Student: The target is a putative regulatory membrane protein from Enterobacterales.

Target sequence: MKNIFIGNSLFIPKTRVIKQEGREIKIRNKESELLFLLCKKYPNHISREEIEKQIWTQTYVTDNTLTQTISNLRNGLNDKKHEIIITIPKKGYCLNIEPKFIDDEKIKIENLNSDFKKNSTLKNIPFLKMDLLLHIY

Starting binder: PPDPNETFEERMMRLARSPDRNKMQNAILDEAKEYAKEHGLSEEEFERLALVLLSIGDKMFRAMQQ

Backbone model:
């Protein structure tokens, strides 16, 4: 599974995590499945019935189950204004921002530096330090 | 062609002047990918860089809409 940028968030389906600057949230299995489904369906909506069929295949669900799952996803994405996950009345749900799947070939980093990088602490990239790094070469 | 004297702030403002949010986000991700390749960043380091740049770009983009 590829990691997916959604606006200012990074969705990691393998570990069911949503990352933002300075924030990381573990989400539940059904929340992760739903978010991934919304990403795959972009820009199209998907109906409540189809969501329930694909995600809750062996489970009877109440009307509140999907609504609460959407609410939890909005919280995880910090989507307070409902700008990312859109409710389309009588039609279903969709993403309102293009999900950007990471292409592994475009981000490949040569392993020759892996031992050197492993001995370093994780880099802190502040605004001024990043500016200097961008101009070094 | 990129201005060799362009500061980081000037670069981010240029990217944030994009006609729409998707185009801005794509440009920011491309910059982050090039930086990560040039400096040998891990995938995790690239992801953190991209998140910071996307946050900065979004703030600038919203400010220019007002």
């Amino acid at each position: 599974m590829k990691n997916i940028f959604i606006g200012n968030s990074l969705f990691i389906p393998k570990t069911r995590v949503i990352k933002q600057e300075g924030r990381e949230i573990k989400i539940r299995n059904k929340e992760s499945e739903l978010l991934f489904l919304l990403c795959k369906k972009y820009p199209n909506h998907i109906s409540r019935e189809e969501i329930e069929k694909q995600i809750w295949t062996q489970t009877y669900v109440t009307d509140n189950t999907l609504t609460q799952t959407i609410s939890n996803l909005r919280n995880g994405l910090n989507d307070k204004k409902h700008e990312i996950i859109i409710t389309i009345p009588k039609k279903g749900y969709c993403l309102n921002i293009e999900p950007k799947f990471i292409d592994d070939e475009k981000i490949k980093i040569e392993n020759l530096n892996s031992d050197f990088k492993k001995n370093s602490t994780l880099k802190n990239i502040p605004f001024l330090k990043m500016d200097l790094l961008l101009h070094i070469y | 062609p990129p201005d060799p004297n362009e500061t980081f702030e000037e670069r981010m403002m240029r990217l944030a002047r994009s006609p729409d949010r998707n185009k801005m986000q794509n440009a920011i991700l491309d910059e982050a990918k090039e930086y990560a390749k040039e400096h040998g960043l891990s995938e995790e380091e690239f992801e953190r860089l991209a998140l910071v740049l996307l946050s900065i770009g979004d703030k600038m983009f919203r400010a220019m809409q007002q």

Tutor: All the structures and binding effects we discuss are inferred by computation, not measured.

Student: What does the binder substitution P1N do?

Tutor: Pro1, at the binder's tip, has no lasting contact with the target. Predicted binding is essentially unchanged. Asparagine finds no partner either, and the starting design remains our baseline.

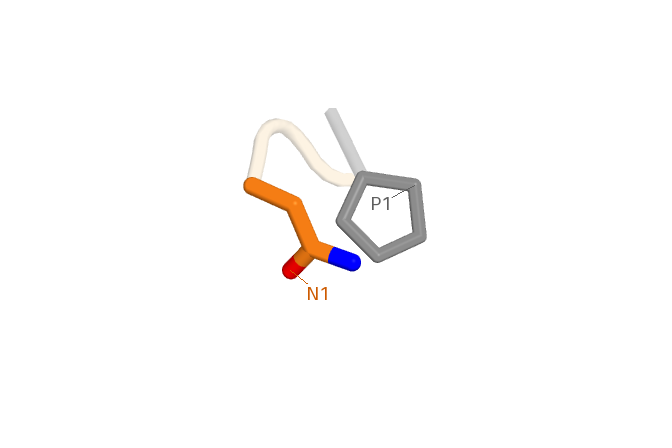
P1N, with the old side chain gray and the new one orange; target residues, blue in close-ups, are too distant to appear here. Dashes in these pictures mark polar contacts in a single prediction; some don't hold up in repeat predictions, and the text doesn't count them.

Student: What about P19R together with E43Q?

Tutor: Pro19, in the binder's first helix, makes no steady contact, while Glu43, in its second, lies near the target's like-charged Asp104. The calculation favors this mutant, which becomes the baseline. Gln43 rests against Asp104, Arg19 has no stable partner, and binder Leu54 gains target Asn8. Relieving charge repulsion and removing a proline from a helix could both help, but this pair cannot separate them.

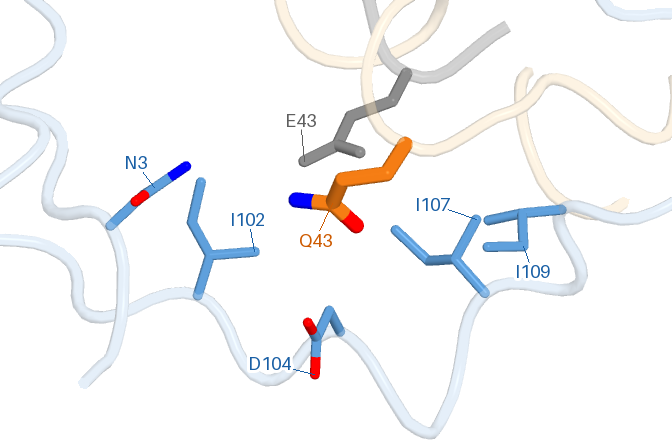
E43Q beside target Asp104, Ile102 and Ile107.

Student: And L51Q?

Tutor: Leu51 nestles among the target's Phe5, Ser9, Leu10, Lys19 and Gln20. Predicted binding is greatly reduced. Glutamine still touches Phe5 and Lys19 and hydrogen-bonds to the target backbone at Asn8 and Lys19, but loses the other packing, and binder Phe46 leaves Phe5. The new bonds probably cannot repay the cost of burying a polar amide in place of leucine.

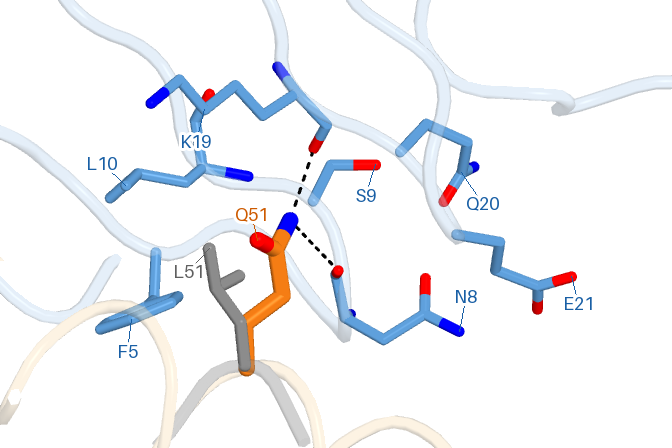
L51Q among target Phe5, Asn8, Leu10 and Lys19.

Student: How does S18A with V52I fare?

Tutor: Ser18 has no regular partner, and Val52 lies against target Glu21. Predicted binding improves, so both substitutions join the baseline. Ile52 still meets Glu21, Ala18 adds no contact, and some packing elsewhere is lost, so contacts do not explain the gain. Alanine may stabilize the first helix better than serine.

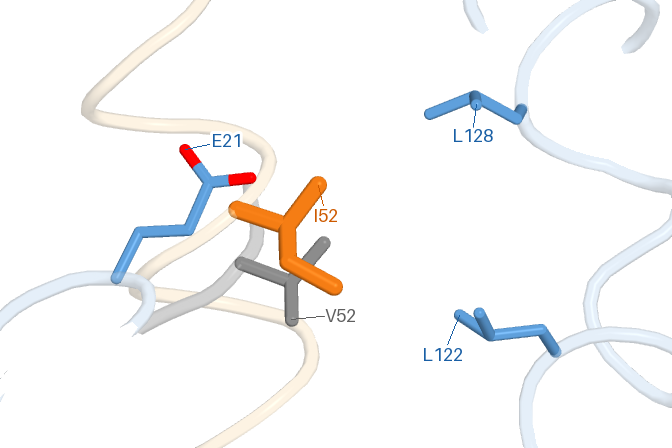
V52I with target Glu21, Leu122 and Leu128.

Student: What happens with A32T?

Tutor: Ala32, in the first helix, does not engage the target. The calculation has no clear preference. Threonine also stays out of the interface, and the baseline keeps alanine.

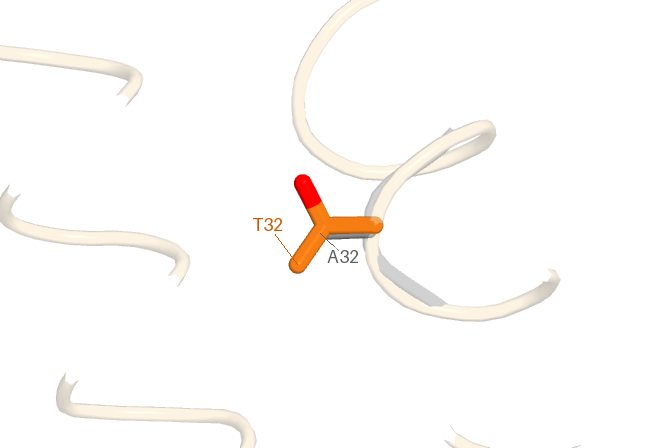
A32T, with no target residue near enough to draw.

Student: And L49I combined with L53M?

Tutor: In the second helix, Leu49 currently lacks a steady contact and Leu53 only grazes target Leu128. Predicted binding stays about level, so neither is kept. Ile49 meets target Leu122 and Ile125, while Met53 brushes Ile125 and Pro126. Exchanging similar hydrophobic side chains here seems to rearrange packing without improving it.

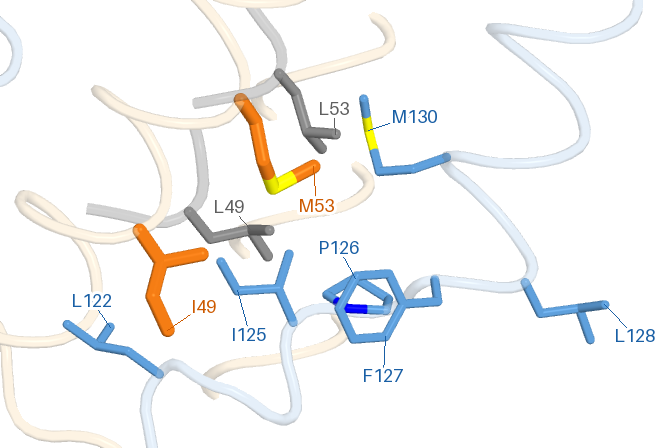
L49I and L53M near target Leu122, Ile125, Pro126 and Leu128.

Student: What if I52V restores the original valine?

Tutor: Ile52 leans on target Glu21. This reversal leaves predicted binding much the same. Valine makes the same contact, suggesting that S18A supplies the earlier pair's gain. The baseline retains Ile52.

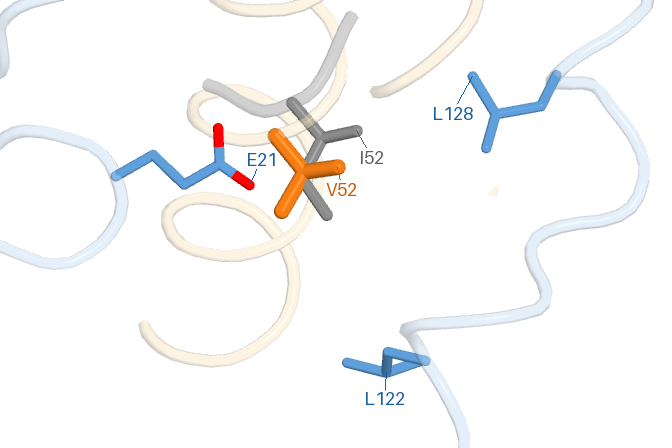
I52V beside target Glu21, Leu122 and Leu128.

Student: And I52V along with R19G?

Tutor: Ile52 touches target Glu21, while Arg19 has no consistent partner. This mutant is disfavored by the calculation. Val52 keeps the contact and Gly19 makes none. Since I52V alone is neutral, glycine is the likely cause, perhaps because its flexibility loosens the first helix.

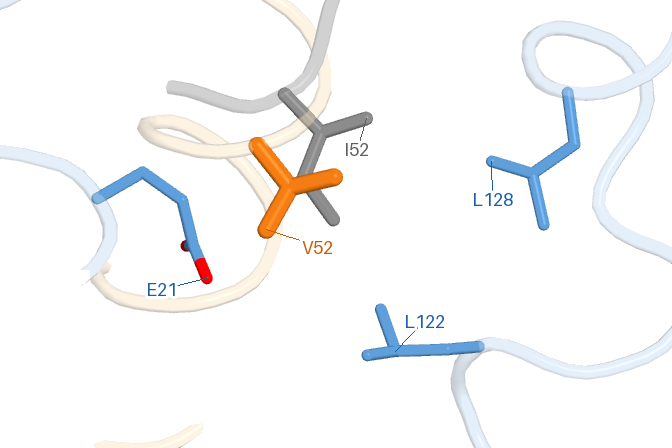
I52V in the double mutant, with target Glu21, Leu122 and Leu128.

Student: What does L53N do?

Tutor: Leu53 just reaches target Leu128. There is little change in predicted binding, and leucine stays. Asparagine packs against Leu128 and hydrogen-bonds to its backbone, while binder Met24 and Met60 reach target Leu133. The cost of stripping water from the amide may cancel these additions.

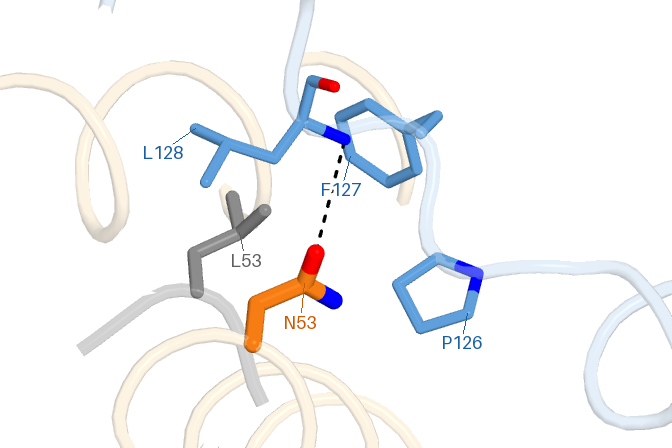
L53N alongside target Pro126, Phe127 and Leu128.

Student: How about E45Q with S55R?

Tutor: Glu45 has no lasting contact, and Ser55 hydrogen-bonds to target Glu21. Predicted binding is reduced. Arg55 forms a salt bridge with Glu21, while Gln45 remains unengaged. Immobilizing a long, flexible arginine may cost more than the bridge returns, though either substitution could be responsible.

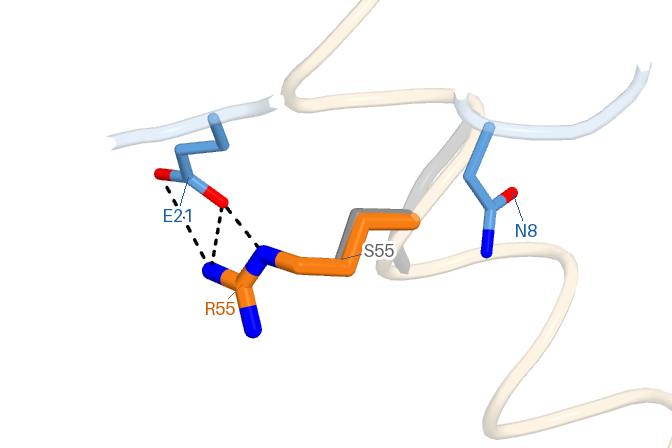
S55R with target Asn8 and Glu21.

Student: And E47W plus L51Y?

Tutor: Glu47 hydrogen-bonds to target Asn3 and touches Phe5 and Leu10, part of the patch that binder Leu51 occupies. The calculation strongly disfavors this mutant. No reliable binding arrangement emerges, so its contacts cannot be assigned. Two bulky aromatic rings may overcrowd the patch.

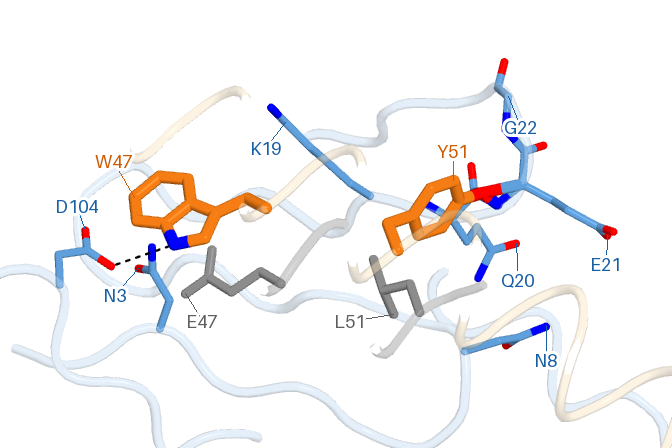
E47W and L51Y, drawn with target Asn3, Asn8, Lys19 and Gln20.

Student: What comes of E31Q with E44P?

Tutor: Neither glutamate holds a steady contact with the target. Predicted binding drops. Gln31 skims target Leu128 and Met130, and Pro44 has no partner, so contacts explain little. Proline may disturb the second helix, but its effect is not isolated.

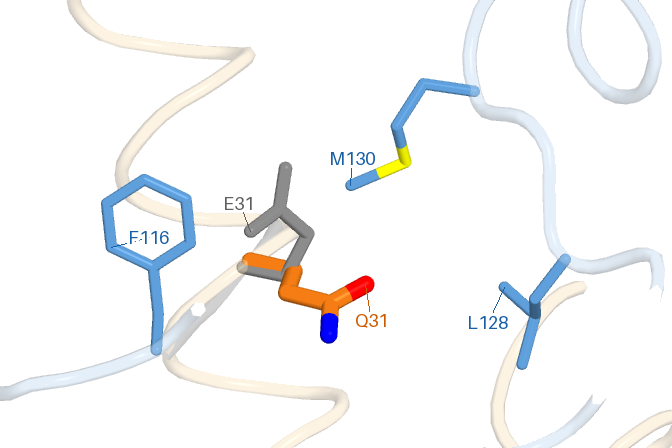
E31Q near target Phe116, Leu128 and Met130.

Student: And N26I?

Tutor: Asn26, in the first helix, hydrogen-bonds to target Lys100. Predicted binding is improved, making this the new baseline. Ile26 lies against target Glu98 and Lys100, probably using the hydrocarbon stretches of those charged side chains. The binder also resettles: its Asn22 loses hydrogen bonds, but Pro2 meets target His82, and Arg11 and Arg14 bond to the target backbone at Thr87 and Lys81, respectively. The benefit may therefore extend beyond the substituted site.

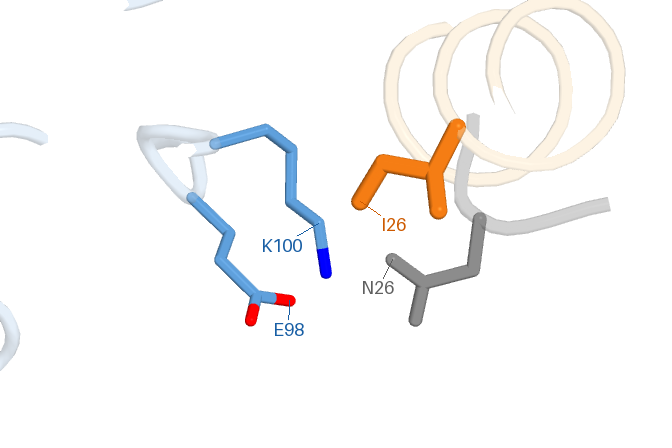
N26I with target Glu98 and Lys100.

Student: What if R19P and I26N bring back two starting residues?

Tutor: In this baseline, Arg19 touches and hydrogen-bonds to target Asn96, while Ile26 rests on Glu98 and Lys100. Predicted binding falls sharply. Pro19 loses Asn96, Asn26 bonds to Glu98, and the contacts just gained by binder Pro2, Arg11 and Arg14 disappear. Both baseline residues plausibly help seat the first helix.

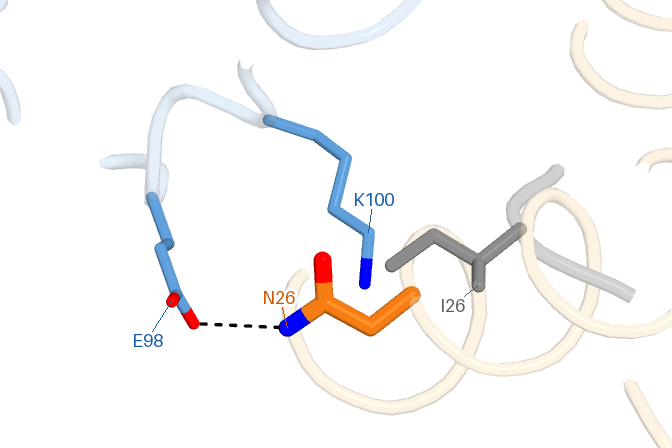
I26N beside target Glu98 and Lys100.

Student: How does I26L compare?

Tutor: Ile26 spans target Glu98 and Lys100. The calculation rates the two designs about equally, so isoleucine stays. Leucine keeps only the Glu98 contact, suggesting that hydrophobic character matters more here than exact shape.

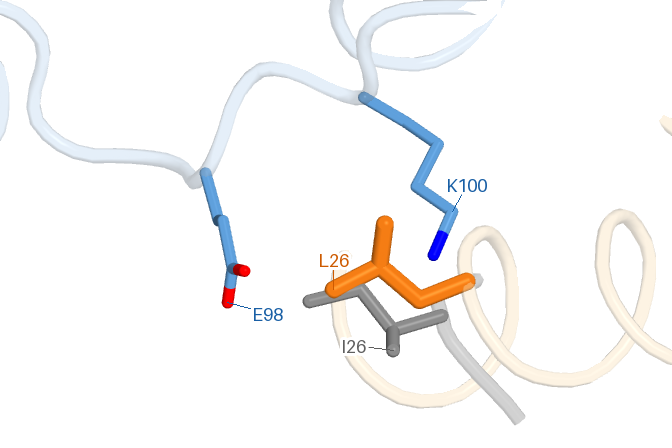
I26L next to target Glu98 and Lys100.

Student: What about E31F with L41M?

Tutor: Glu31 now sits against target Leu128 and Leu132, and Leu41, in the loop between the binder's helices, touches target Ser120. The reduction in predicted binding is large. Phe31 meets target Lys129 instead, Met41 only brushes Ile107 and Asn111, and binder Arg11, Arg14 and Leu15 lose contacts with target Thr87 or Glu83. Either substitution may push the first helix out of position.

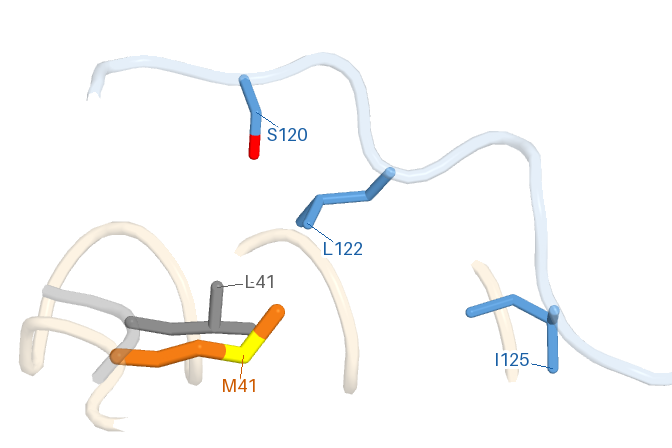
L41M with target Ser120, Leu122 and Ile125.

Student: And R19M with L54F?

Tutor: Arg19 bonds to target Asn96, and Leu54 lies against target Phe5 and Asn8. This mutant is heavily disfavored by the calculation. Phe54 keeps the same neighbors, but Met19 loses Asn96, and binder Pro2, Arg11 and Arg14 lose contacts while others form further along the helix. The missing hydrogen bond, the larger ring, or both could be the cause.

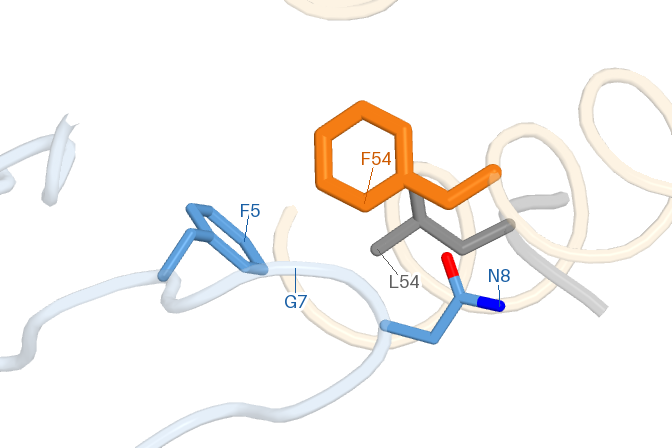
L54F among target Phe5, Gly7 and Asn8.

Student: Which design comes out best overall?

Tutor: The baseline carrying S18A, P19R, N26I, E43Q and V52I. Its predicted binding is far better than the starting design's, and its interface is modelled with confidence.

Final binder: PPDPNETFEERMMRLARARDRNKMQIAILDEAKEYAKEHGLSQEEFERLALILLSIGDKMFRAMQQ

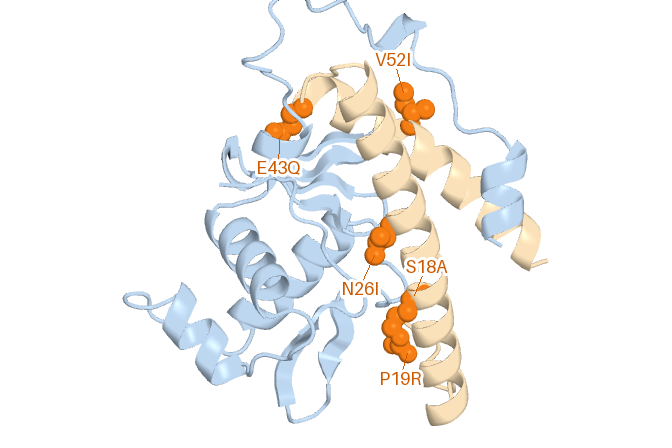
The whole final complex, with the target pale blue, the binder pale orange and the side chains that differ from the start as orange spheres.

Student: So what does this target want from a binder?

Tutor: The predictions favor hydrophobic packing around target Phe5, supplied by binder Leu29, Phe46, Ala50, Leu51 and Leu54, with the clearest evidence for Leu51. At the rim, binder Glu47 bonds to target Asn3, small Ser55 meets target Glu21, and neutral Gln43 avoids repelling target Asp104.

Along the binder's first helix, they favor isoleucine or leucine at 26 against target Glu98, and apparently helix-friendly Ala18 and Arg19, the latter reaching target Asn96. Binder Arg11, Arg14 and Leu15 extend the interface over the target's Lys81 to Thr87 stretch. Binder positions 1, 32, 49, 52 and 53 tolerate the alternatives tried.

The predictions argue against glutamine at 51 and probably glycine at 19. Less certainly, since the evidence comes from paired substitutions, they discourage proline within the helices, larger side chains at 47, 51, 54 and 55, and replacing Glu31 and Leu41 with phenylalanine and methionine. Overall, they favor well-fitted aliphatic side chains on intact helices over simply adding hydrogen bonds or salt bridges.